# Side-chain swaps in a minibinder designed against a Trm112 family protein

The target was a Trm112 family protein from Xanthomonadaceae. The binding site combined a leucine-rich N-terminal helix and the loop after it with a hydrophobic stretch nearer the C-terminus, flanked by acidic residues.

Target sequence: MDRKLLDLLVCPATHQPLHRLDAAQRERINAAIAQGELRRGDGAIENRPLDDALARRDGKAVYRIEDGIPVLLVDEALDTRGIDALGLR

Starting sequence of the 93-residue minibinder: GPVSGDVRLRFPDGSELPPETSDLLAEYLRRLRAARPGLTATPPPAAPRRRPRRGGRRLARVVLRDADGRPVPVAFPLPPDAPDDRRVVLDFR

Here is the predicted structure of the unmutated complex.
Amino acid sequence: MDRKLLDLLVCPATHQPLHRLDAAQRERINAAIAQGELRRGDGAIENRPLDDALARRDGKAVYRIEDGIPVLLVDEALDTRGIDALGLR
Amino acid sequence: GPVSGDVRLRFPDGSELPPETSDLLAEYLRRLRAARPGLTATPPPAAPRRRPRRGGRRLARVVLRDADGRPVPVAFPLPPDAPDDRRVVLDFR
């Protein structure tokens, strides 16, 4: 992934900065996905694990990175509001 | 020929973003569209845009539409030397 591109991109809804997940954050999110605890912005339950992703600075949304590109689409974002145990801030 | 779906980011007066920034954003939008082929570019709405906040980062905002016609906003910060907050026109040709 081009770092200059990552530095340029922001959340499409809130315009907050985005930060790459570390391994512990990814593991916690994938555990929550396996338990059916996370929904996408379109309301559907997410059941596909993450490989790579960006968290919004406030920890309330996560966007996947697919084939080296962040998919900054609100309907596809993981809604992580109210799940402080994920440690996304 | 040119890259398929040649993407250009410019202001309505015909001016363009700085070349390096424009190239990065155009590449991002091209790849996003390739990953989600139902996305299309929408002409900017006629409605006036909200004024930027004082001291805040200026943003380029574009609205794509999915296959069902629903709006899909995309936003990215502009560099400090970009022209004043004018609507950026997304051109896929």
């Amino acid at each position: 992934m081009d770092r200059k591109l990552l530095d340029l991109l922001v959340c499409p809804a809130t315009h907050q900065p985005l930060h790459r997940l570390d391994a512990a954050q990814r593991e916690r999110i994938n555990a929550a996905i396996a338990q059916g605890e996370l929904r996408r912005g379109d309301g559907a339950i997410e059941n596909r694990p993450l490989d790579d992703a960006l968290a919004r600075r406030d920890g309330k949304a996560v966007y996947r990175i697919e084939d080296g590109i962040p998919v900054l689409l609100v309907d596809e974002a993981l809604d992580t509001r109210g799940i402080d145990a994920l440690g996304l801030r | 020929g040119p890259v398929s779906g040649d993407v250009r980011l410019r202001f309505p007066d015909g001016s363009e973003l700085p070349p390096e920034t424009s190239d990065l954003l155009a590449e991002y939008l091209r790849r996003l569209r390739a990953a989600r082929p139902g996305l299309t570019a929408t002409p900017p709405p006629a409605a006036p845009r909200r004024r930027p906040r004082r001291g805040g980062r200026r943003l380029a905002r574009v609205v794509l539409r999915d296959a069902d016609g629903r709006p899909v906003p995309v936003a990215f910060p502009l560099p400090p030397d970009a022209p004043d907050d004018r609507r950026v026109v997304l051109d896929f040709r």

All structures were modeled, and every statement about binding is a prediction drawn from them, not a measurement. At each step, a script made swaps in the binder, and the variant was compared with the parent sequence, meaning the best design up to that point.

## The third strand and the first helix

In step 1, p.Val74Tyr + p.Ala75Leu + p.Phe76Leu left predicted affinity about the same. On the binder's third strand, Tyr74 gained packing against target Pro12 and Leu72, and Leu75 settled against target His15. Leu76 lost the faint contacts of the phenylalanine, and binder Val72 left target Leu73. Gains and losses may have offset each other, and the parent sequence was kept.

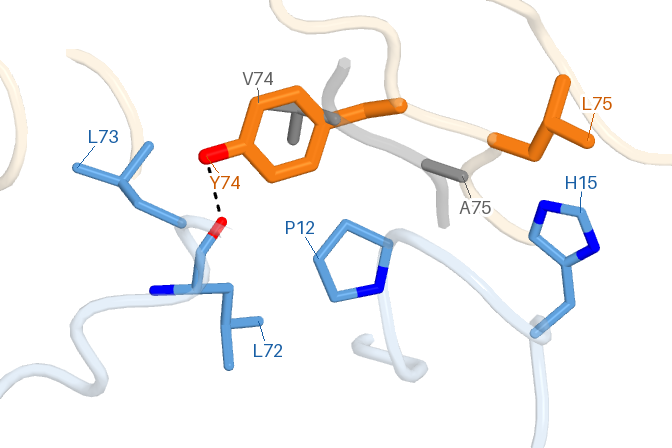
The swaps p.Ala75Leu and p.Val74Tyr near target Pro12, His15, Leu72 and Leu73, with old side chains in gray, new ones in orange and target residues in blue. These views use one predicted model apiece and draw its polar contacts as dashes; only those that persist from model to model count as bonds in the text.

Step 2, p.Tyr28Leu + p.Pro73Phe, gave a far poorer predicted binder. Tyr28, on the binder's first helix, had rested against target Leu5, Leu9, Ile69, Pro70 and Leu72 and hydrogen-bonded to the backbone of Pro70 and Leu72. Binder Pro73 had only grazed the target. The variant could not be placed reliably, plausibly because leucine lacks both the reach of the ring and its hydroxyl.

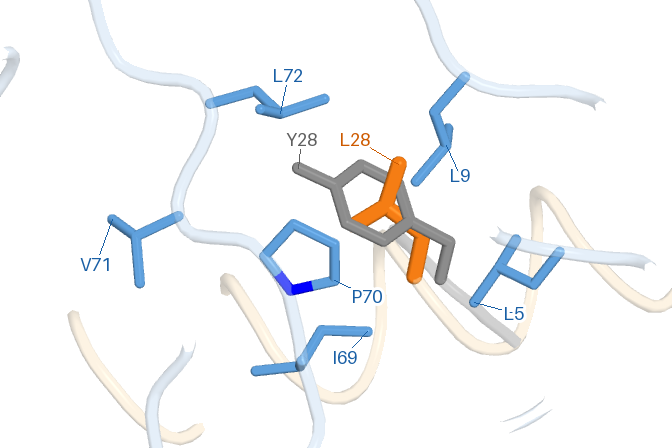
The swap p.Tyr28Leu, overlaid on the parent's pose, among target Leu5, Leu9 and Ile69 to Leu72.

With p.Tyr28Thr + p.Leu32Met + p.Arg61His in step 3, predicted affinity was much lower. Binder Leu32, a helical turn beyond Tyr28, had covered target Val71 and Leu73, whereas binder Arg61 had no stable partner. No dependable binding mode emerged. A short threonine probably left the hydrophobic patch underfilled, although the other swaps may have contributed.

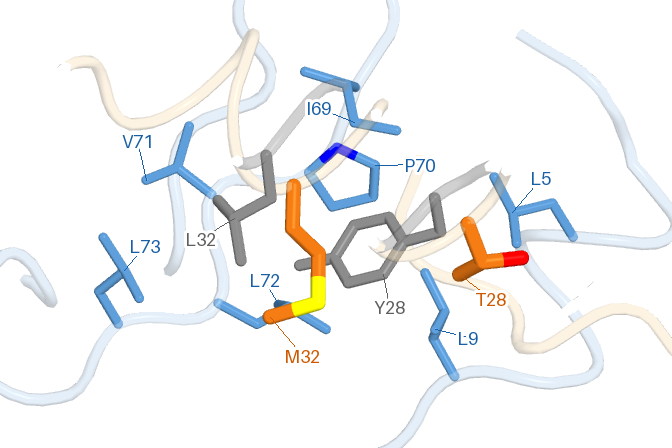
The swaps p.Tyr28Thr and p.Leu32Met, overlaid on the parent's pose, beside target Leu5, Leu9 and Ile69 to Leu73.

Step 4, p.Tyr28Met + p.Arg31Val + p.Leu59Gln, was predicted to be severely damaging. Binder Arg31 had lain along target Ile69 and hydrogen-bonded to the backbone of Asp67, a bond that a valine side chain cannot make. Binder Leu59 had leaned on target His15. Methionine preserved hydrophobic character at position 28, but the complex was too uncertain to show which loss mattered most.

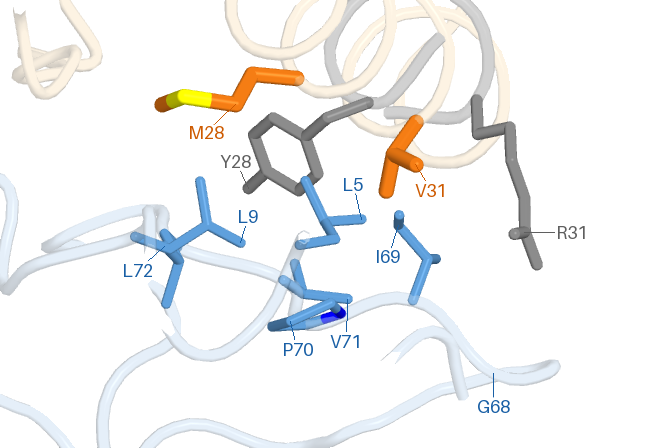
The swaps p.Tyr28Met and p.Arg31Val, superposed on the parent's pose, with target Leu5, Leu9 and Gly68 to Leu72.

The swaps of step 5, p.Glu20Asp + p.Leu32Phe + p.Arg36Leu, were computed to be strongly unfavorable. Binder Glu20 had formed a salt bridge with target Lys4, and binder Arg36 had paired with target Glu66 and Glu76 while contacting Leu73. Even with Tyr28 intact, the binder found no convincing position. Loss of the arginine's charge, crowding by phenylalanine and the shorter reach of aspartate were all possible causes.

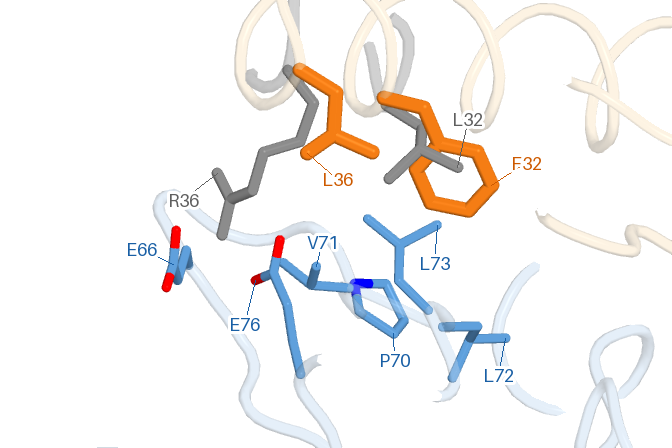
The swaps p.Leu32Phe and p.Arg36Leu, superposed on the parent's pose, near target Glu66, Val71, Leu73 and Glu76.

In step 6, p.Thr21Val + p.Tyr28Arg + p.Val72Ala produced a much poorer predicted binder. Binder Thr21 and Val72 had touched target Leu8 and Leu73, respectively. The new contacts could not be established, but arginine at position 28 would have brought a charge into a nonpolar patch, which is usually costly. The starting design remained the parent sequence.

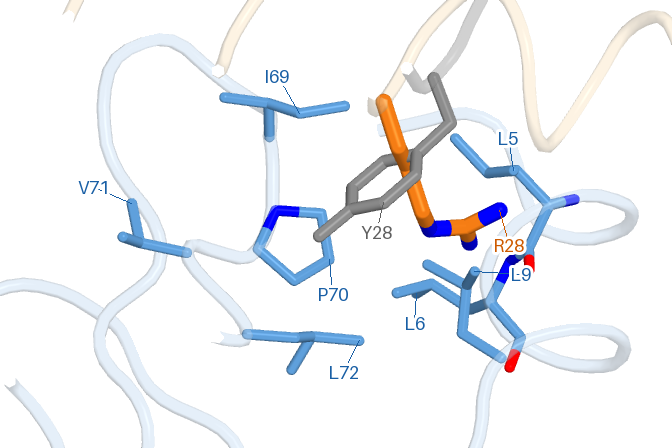
The swap p.Tyr28Arg, laid onto the parent's pose, amid target Leu5, Leu6, Leu9 and Ile69 to Leu72.

## The strand backbone and the hydrophobic patch

The single swap of step 7, p.Pro77Glu, gave a better predicted binder. Proline on the binder's third strand had packed against target Leu8, Leu9 and Val10, whereas glutamate formed a backbone-to-backbone hydrogen bond with Leu8. Proline has no amide hydrogen to donate, so the benefit probably came from the backbone more than from the new charge. Binder Leu24 also gained target Leu8, while binder Tyr28 and Val72 lost their packing on target Leu72 and Leu73, respectively. This variant became the parent sequence.

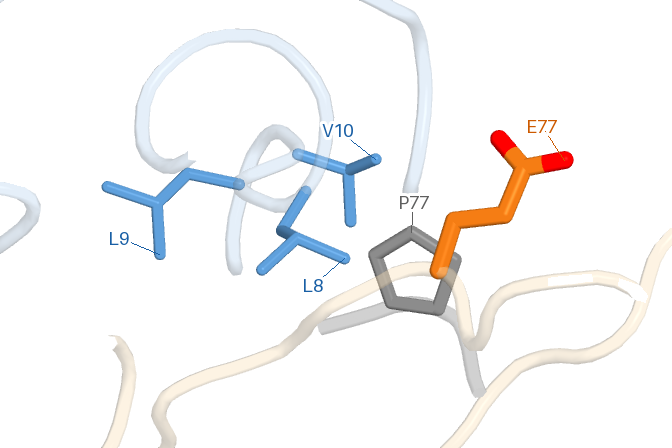
The swap p.Pro77Glu beside target Leu8, Leu9 and Val10.

Step 8, p.Tyr28Ile + p.Leu32Ile, was predicted to be very harmful. The original residues had together covered target Leu5, Leu9, Ile69, Pro70, Val71 and Leu73, and no trustworthy arrangement replaced those contacts. Isoleucine is hydrophobic but branches close to the backbone, which suggested that this surface required a particular shape as well as nonpolar character.

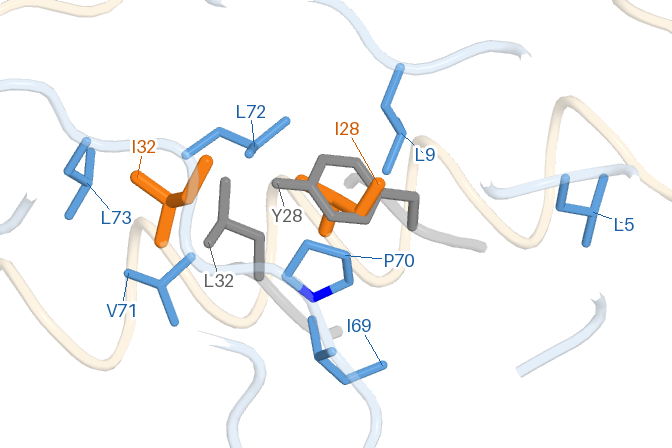
The swaps p.Tyr28Ile and p.Leu32Ile with target Leu5, Leu9 and Ile69 to Leu73.

After p.Tyr28Val + p.Leu32Ile + p.Ala75Glu in step 9, predicted affinity was far lower. Beta-branched residues again faced the hydrophobic patch, and a charge replaced binder Ala75, which had skimmed target Leu8, Val10, Cys11, Pro12 and His15. The binding geometry was unresolved, but the resemblance to step 8 suggested that the helix swaps could have been enough to explain the result.

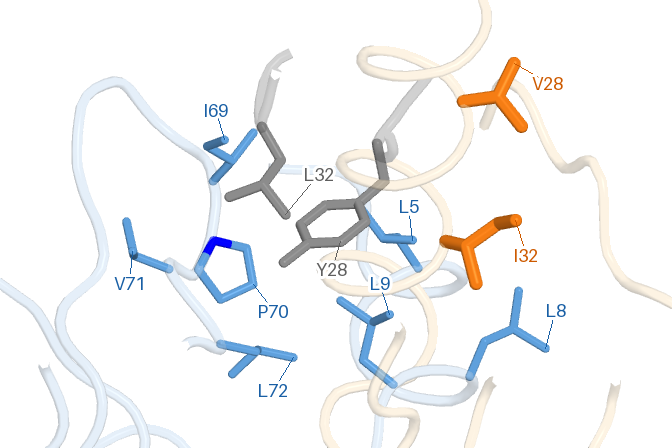
The swaps p.Tyr28Val and p.Leu32Ile, overlaid on the parent's pose, near target Leu5, Leu8, Leu9 and Ile69 to Leu72.

Step 10, p.Glu20Tyr + p.Ala75Val + p.Glu77Gln, was predicted to be tolerated, with no clear gain. Binder Tyr20 traded the salt bridge to target Lys4 for packing on that residue and a hydrogen bond to Asp2. Binder Val75 paired with the backbone of target Val10 and packed against Val10, Pro12 and His15, while binder Leu24 lost target Leu8. Gln77 kept the backbone bond to Leu8, supporting the idea that charge was dispensable there. The swaps were not carried forward.

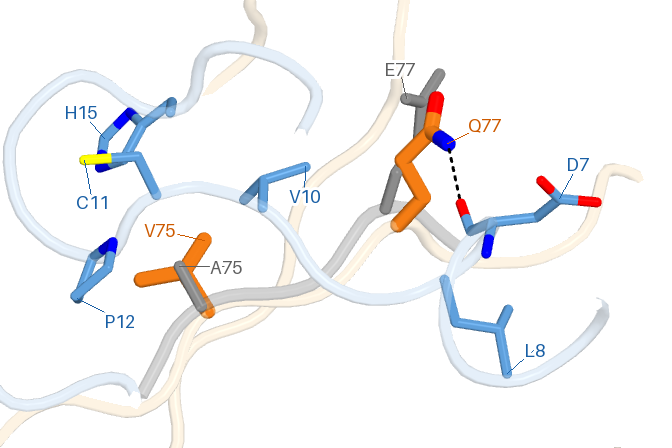
The swaps p.Ala75Val and p.Glu77Gln alongside target Leu8, Val10, Pro12 and His15.

In step 11, p.Glu20Phe + p.Tyr28Arg + p.Glu77Pro was computed to be highly unfavorable. The combination removed the acid that paired with target Lys4, directed a charge toward the hydrophobic patch, and restored proline opposite target Leu8. Any of these could have been costly, and the model gave no reliable complex in which to separate them.

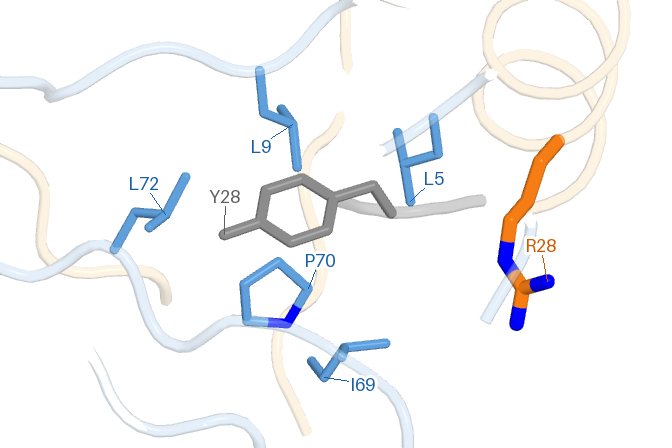
The swap p.Tyr28Arg, superposed on the parent's pose, facing target Leu5, Leu9, Ile69, Pro70 and Leu72.

Step 12, p.Leu32Gln + p.Phe76Trp + p.Glu77Val, yielded a far poorer predicted binder. A polar amide replaced the leucine that had covered target Val71 and Leu73, and a larger ring replaced binder Phe76 near target Leu8, Leu9 and Val10. The binder's placement became uncertain. Valine can still donate a backbone hydrogen bond, so the other swaps seemed the likelier causes, though none was tested alone.

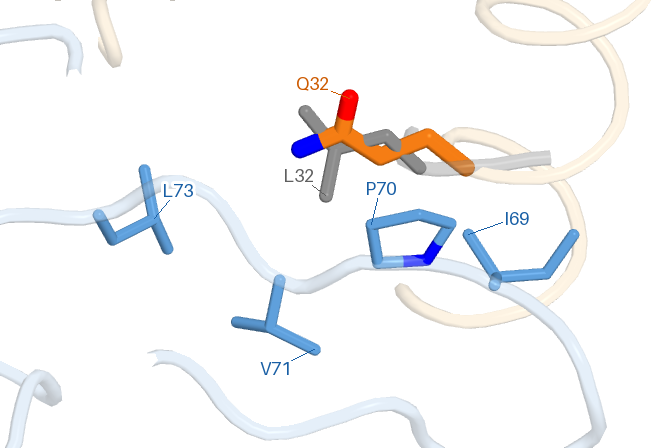
The swap p.Leu32Gln near target Ile69, Pro70, Val71 and Leu73.

## The helix face and the surrounding rim

With p.Ala35Leu + p.Leu59Ile + p.Arg61Glu in step 13, predicted affinity was higher. On the binder's first helix, Leu35 reached target Glu66, Asp67 and Ile69, where alanine had made no lasting contact. On the second strand, Ile59 kept target His15 and added Val10, and Glu61 gained a hydrogen bond to His15. Binder Phe76 also settled onto target Leu8. Broader coverage of the site probably helped, but no swap could be credited individually, and all were carried forward.

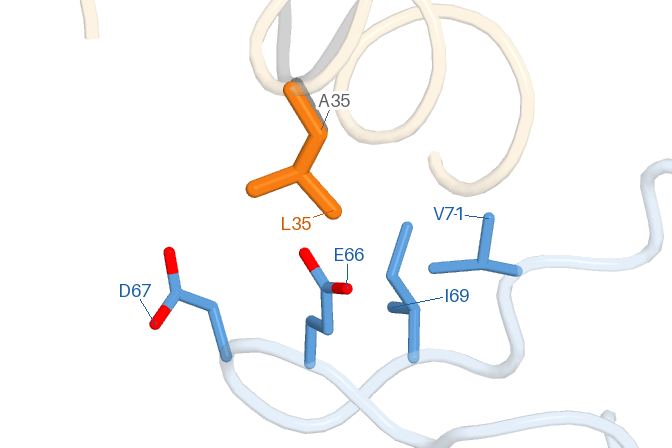
The swap p.Ala35Leu beside target Glu66, Asp67, Ile69 and Val71.

Step 14, p.Pro12Ala + p.Glu27Arg + p.Leu90Val, was predicted to be advantageous. Binder positions 12 and 90 had no stable target contact before or after, and Arg27 only brushed target Asp2. Elsewhere, binder Arg70 gained a salt bridge with target Asp75, while binder Thr21 and Leu25 lost their packing on target Leu8. A more positive binder may have suited the acidic rim, but direct contacts explained little. The variant became the parent sequence.

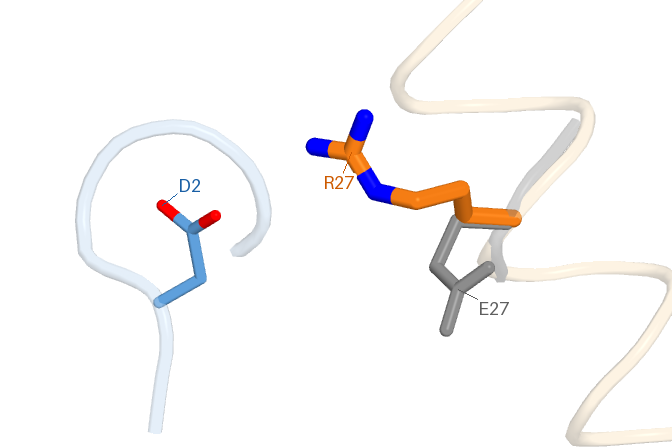
The swap p.Glu27Arg near target Asp2.

In step 15, p.Glu20Gln + p.Thr21Glu + p.Pro73Lys left predicted affinity essentially unchanged. Binder Gln20 gave up the salt bridge to target Lys4, Glu21 packed against target Leu8, and Lys73 stayed as marginal as the proline had been. The bridge from binder Arg70 to target Asp75 also disappeared, suggesting that neither ion pair was essential. The parent sequence was retained.

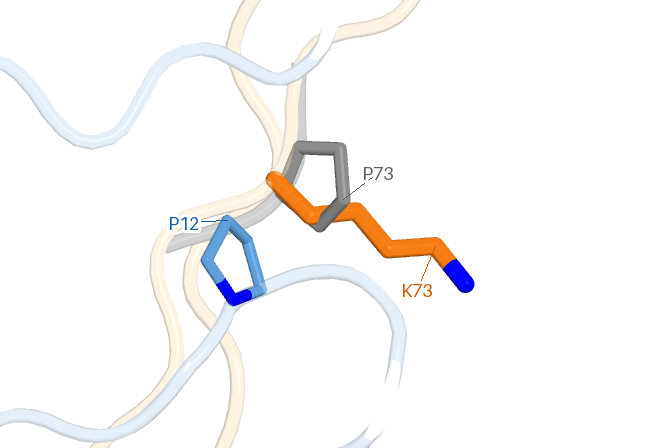
The binder swap p.Pro73Lys next to target Pro12.

Tested alone in step 16, p.Pro73Leu was predicted to be harmless but no improvement, and it was not kept. Like proline and lysine, leucine in this binder loop only grazed target Pro12 and Leu72, so the position appeared to contribute little. Binder Thr21 regained target Leu8, and binder Arg70 lost its salt bridge.

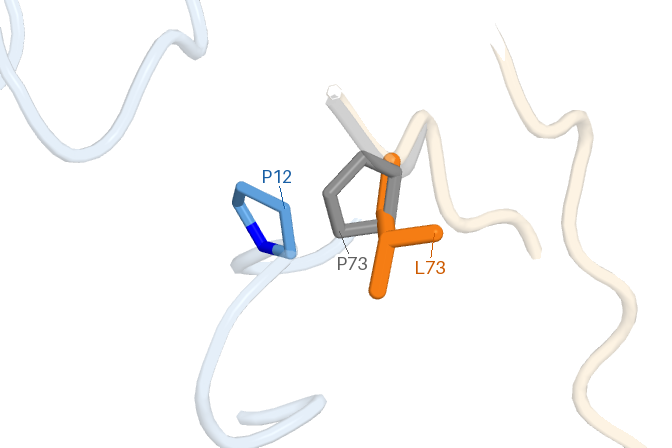
The binder swap p.Pro73Leu next to target Pro12.

Step 17, p.Tyr28Phe + p.Arg36Tyr + p.Asp66Asn, gave a poorer predicted binder. Phe28 preserved the packing on target Leu5, Leu9, Ile69 and Pro70 but lost the hydrogen bond to the Pro70 backbone. Tyr36 lay against target Val71 and Leu73 without the salt bridges to Glu66 and Glu76, and binder Leu32 lost Val71. Asn66 removed a like-charge approach to target Asp75, and binder Thr21, Leu25 and Val72 regained packing. The lost polar bonds probably outweighed these gains. The decline was milder than in other steps that replaced Tyr28, consistent with a role for the aromatic ring.

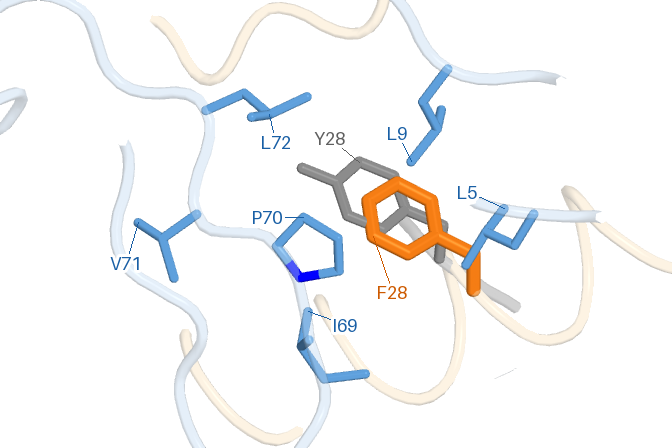
The swap p.Tyr28Phe among target Leu5, Leu9 and Ile69 to Leu72.

In step 18, p.Leu35Thr was computed to be roughly neutral and was not adopted. Threonine retained target Ile69 but no longer reached Glu66 or Asp67. Binder Leu32 lost target Val71 and binder Arg36 lost target Glu66 and Leu73, while binder Thr21, Leu25 and Val72 recovered their packing. The interface seemed able to compensate for a smaller residue here.

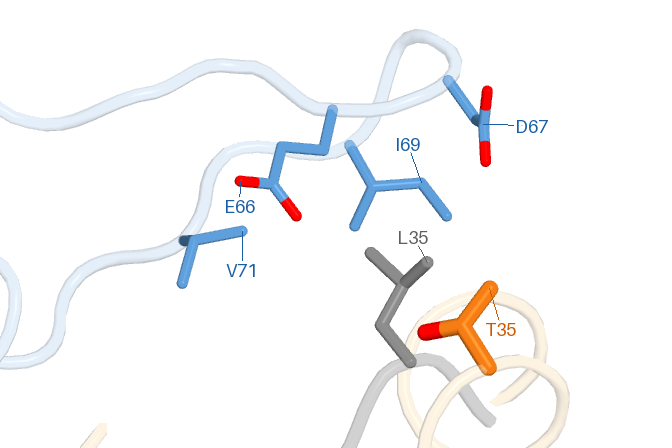
The swap p.Leu35Thr beside target Glu66, Asp67, Ile69 and Val71.

Step 19, p.Glu16Ala + p.Val63Phe, was predicted to be helpful and was kept. Neither binder position, in a loop and on the second strand respectively, contacted the target consistently before or after. Binder Thr21 and Val72 regained target Leu8 and Leu73, while binder Arg36 left Leu73 and Glu61 lost its hydrogen bond to target His15. These shifts did not clearly explain the gain, which may have arisen within the binder's own fold.

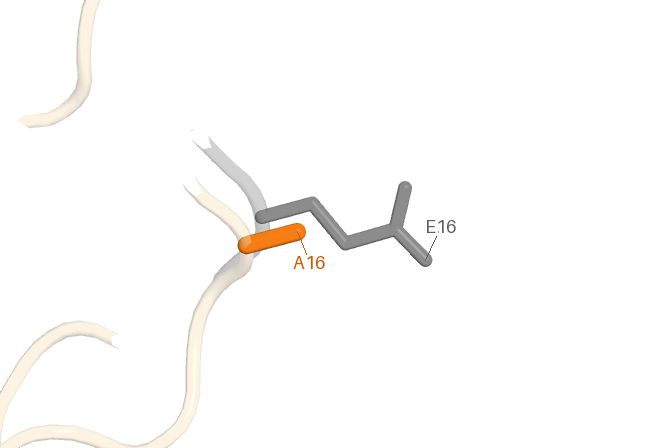
The swap p.Glu16Ala, with no target residue close enough to be drawn.

## The interface as a whole

The design from step 19 was the best overall and a far better predicted binder than the start. It combined the swaps of steps 7, 13, 14 and 19.

Final sequence: GPVSGDVRLRFADGSALPPETSDLLARYLRRLRALRPGLTATPPPAAPRRRPRRGGRRIAEVFLRDADGRPVPVAFELPPDAPDDRRVVVDFR

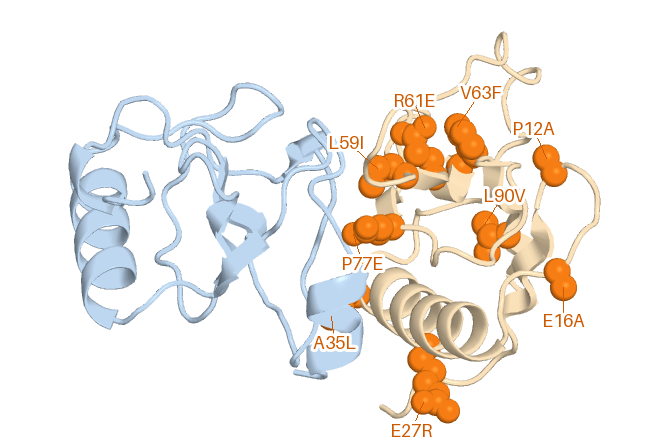
The whole final complex, with the target in pale blue, the binder in pale orange and side chains that differ from the start as orange spheres.

The predictions favored a binder helix that presented Tyr28 and Leu32 to the target's hydrophobic patch. Tyrosine supplied a ring for target Leu5, Leu9, Ile69 and Pro70 and a hydroxyl for the nearby backbone, while leucine covered Val71 and Leu73. Around them, the favored designs kept Arg31 for the backbone of target Asp67 and Arg36 for target Glu66 and Glu76, with leucine or threonine acceptable at binder position 35.

On the strands, the predictions favored a free backbone amide at binder position 77, as in glutamate or glutamine, to pair with target Leu8. In the final model, binder Ala75 extended that pairing to target Val10, with hydrophobic Phe76 against target Leu8 and Leu9 and Ile59 against Val10 and His15. Binder positions 20, 21 and 73 accepted varied side chains. Although mostly inferred from combined swaps, the changes to avoid were replacing Tyr28, especially with a nonaromatic residue, altering the shape or polarity of Leu32, removing the charge of Arg36, and placing proline at position 77.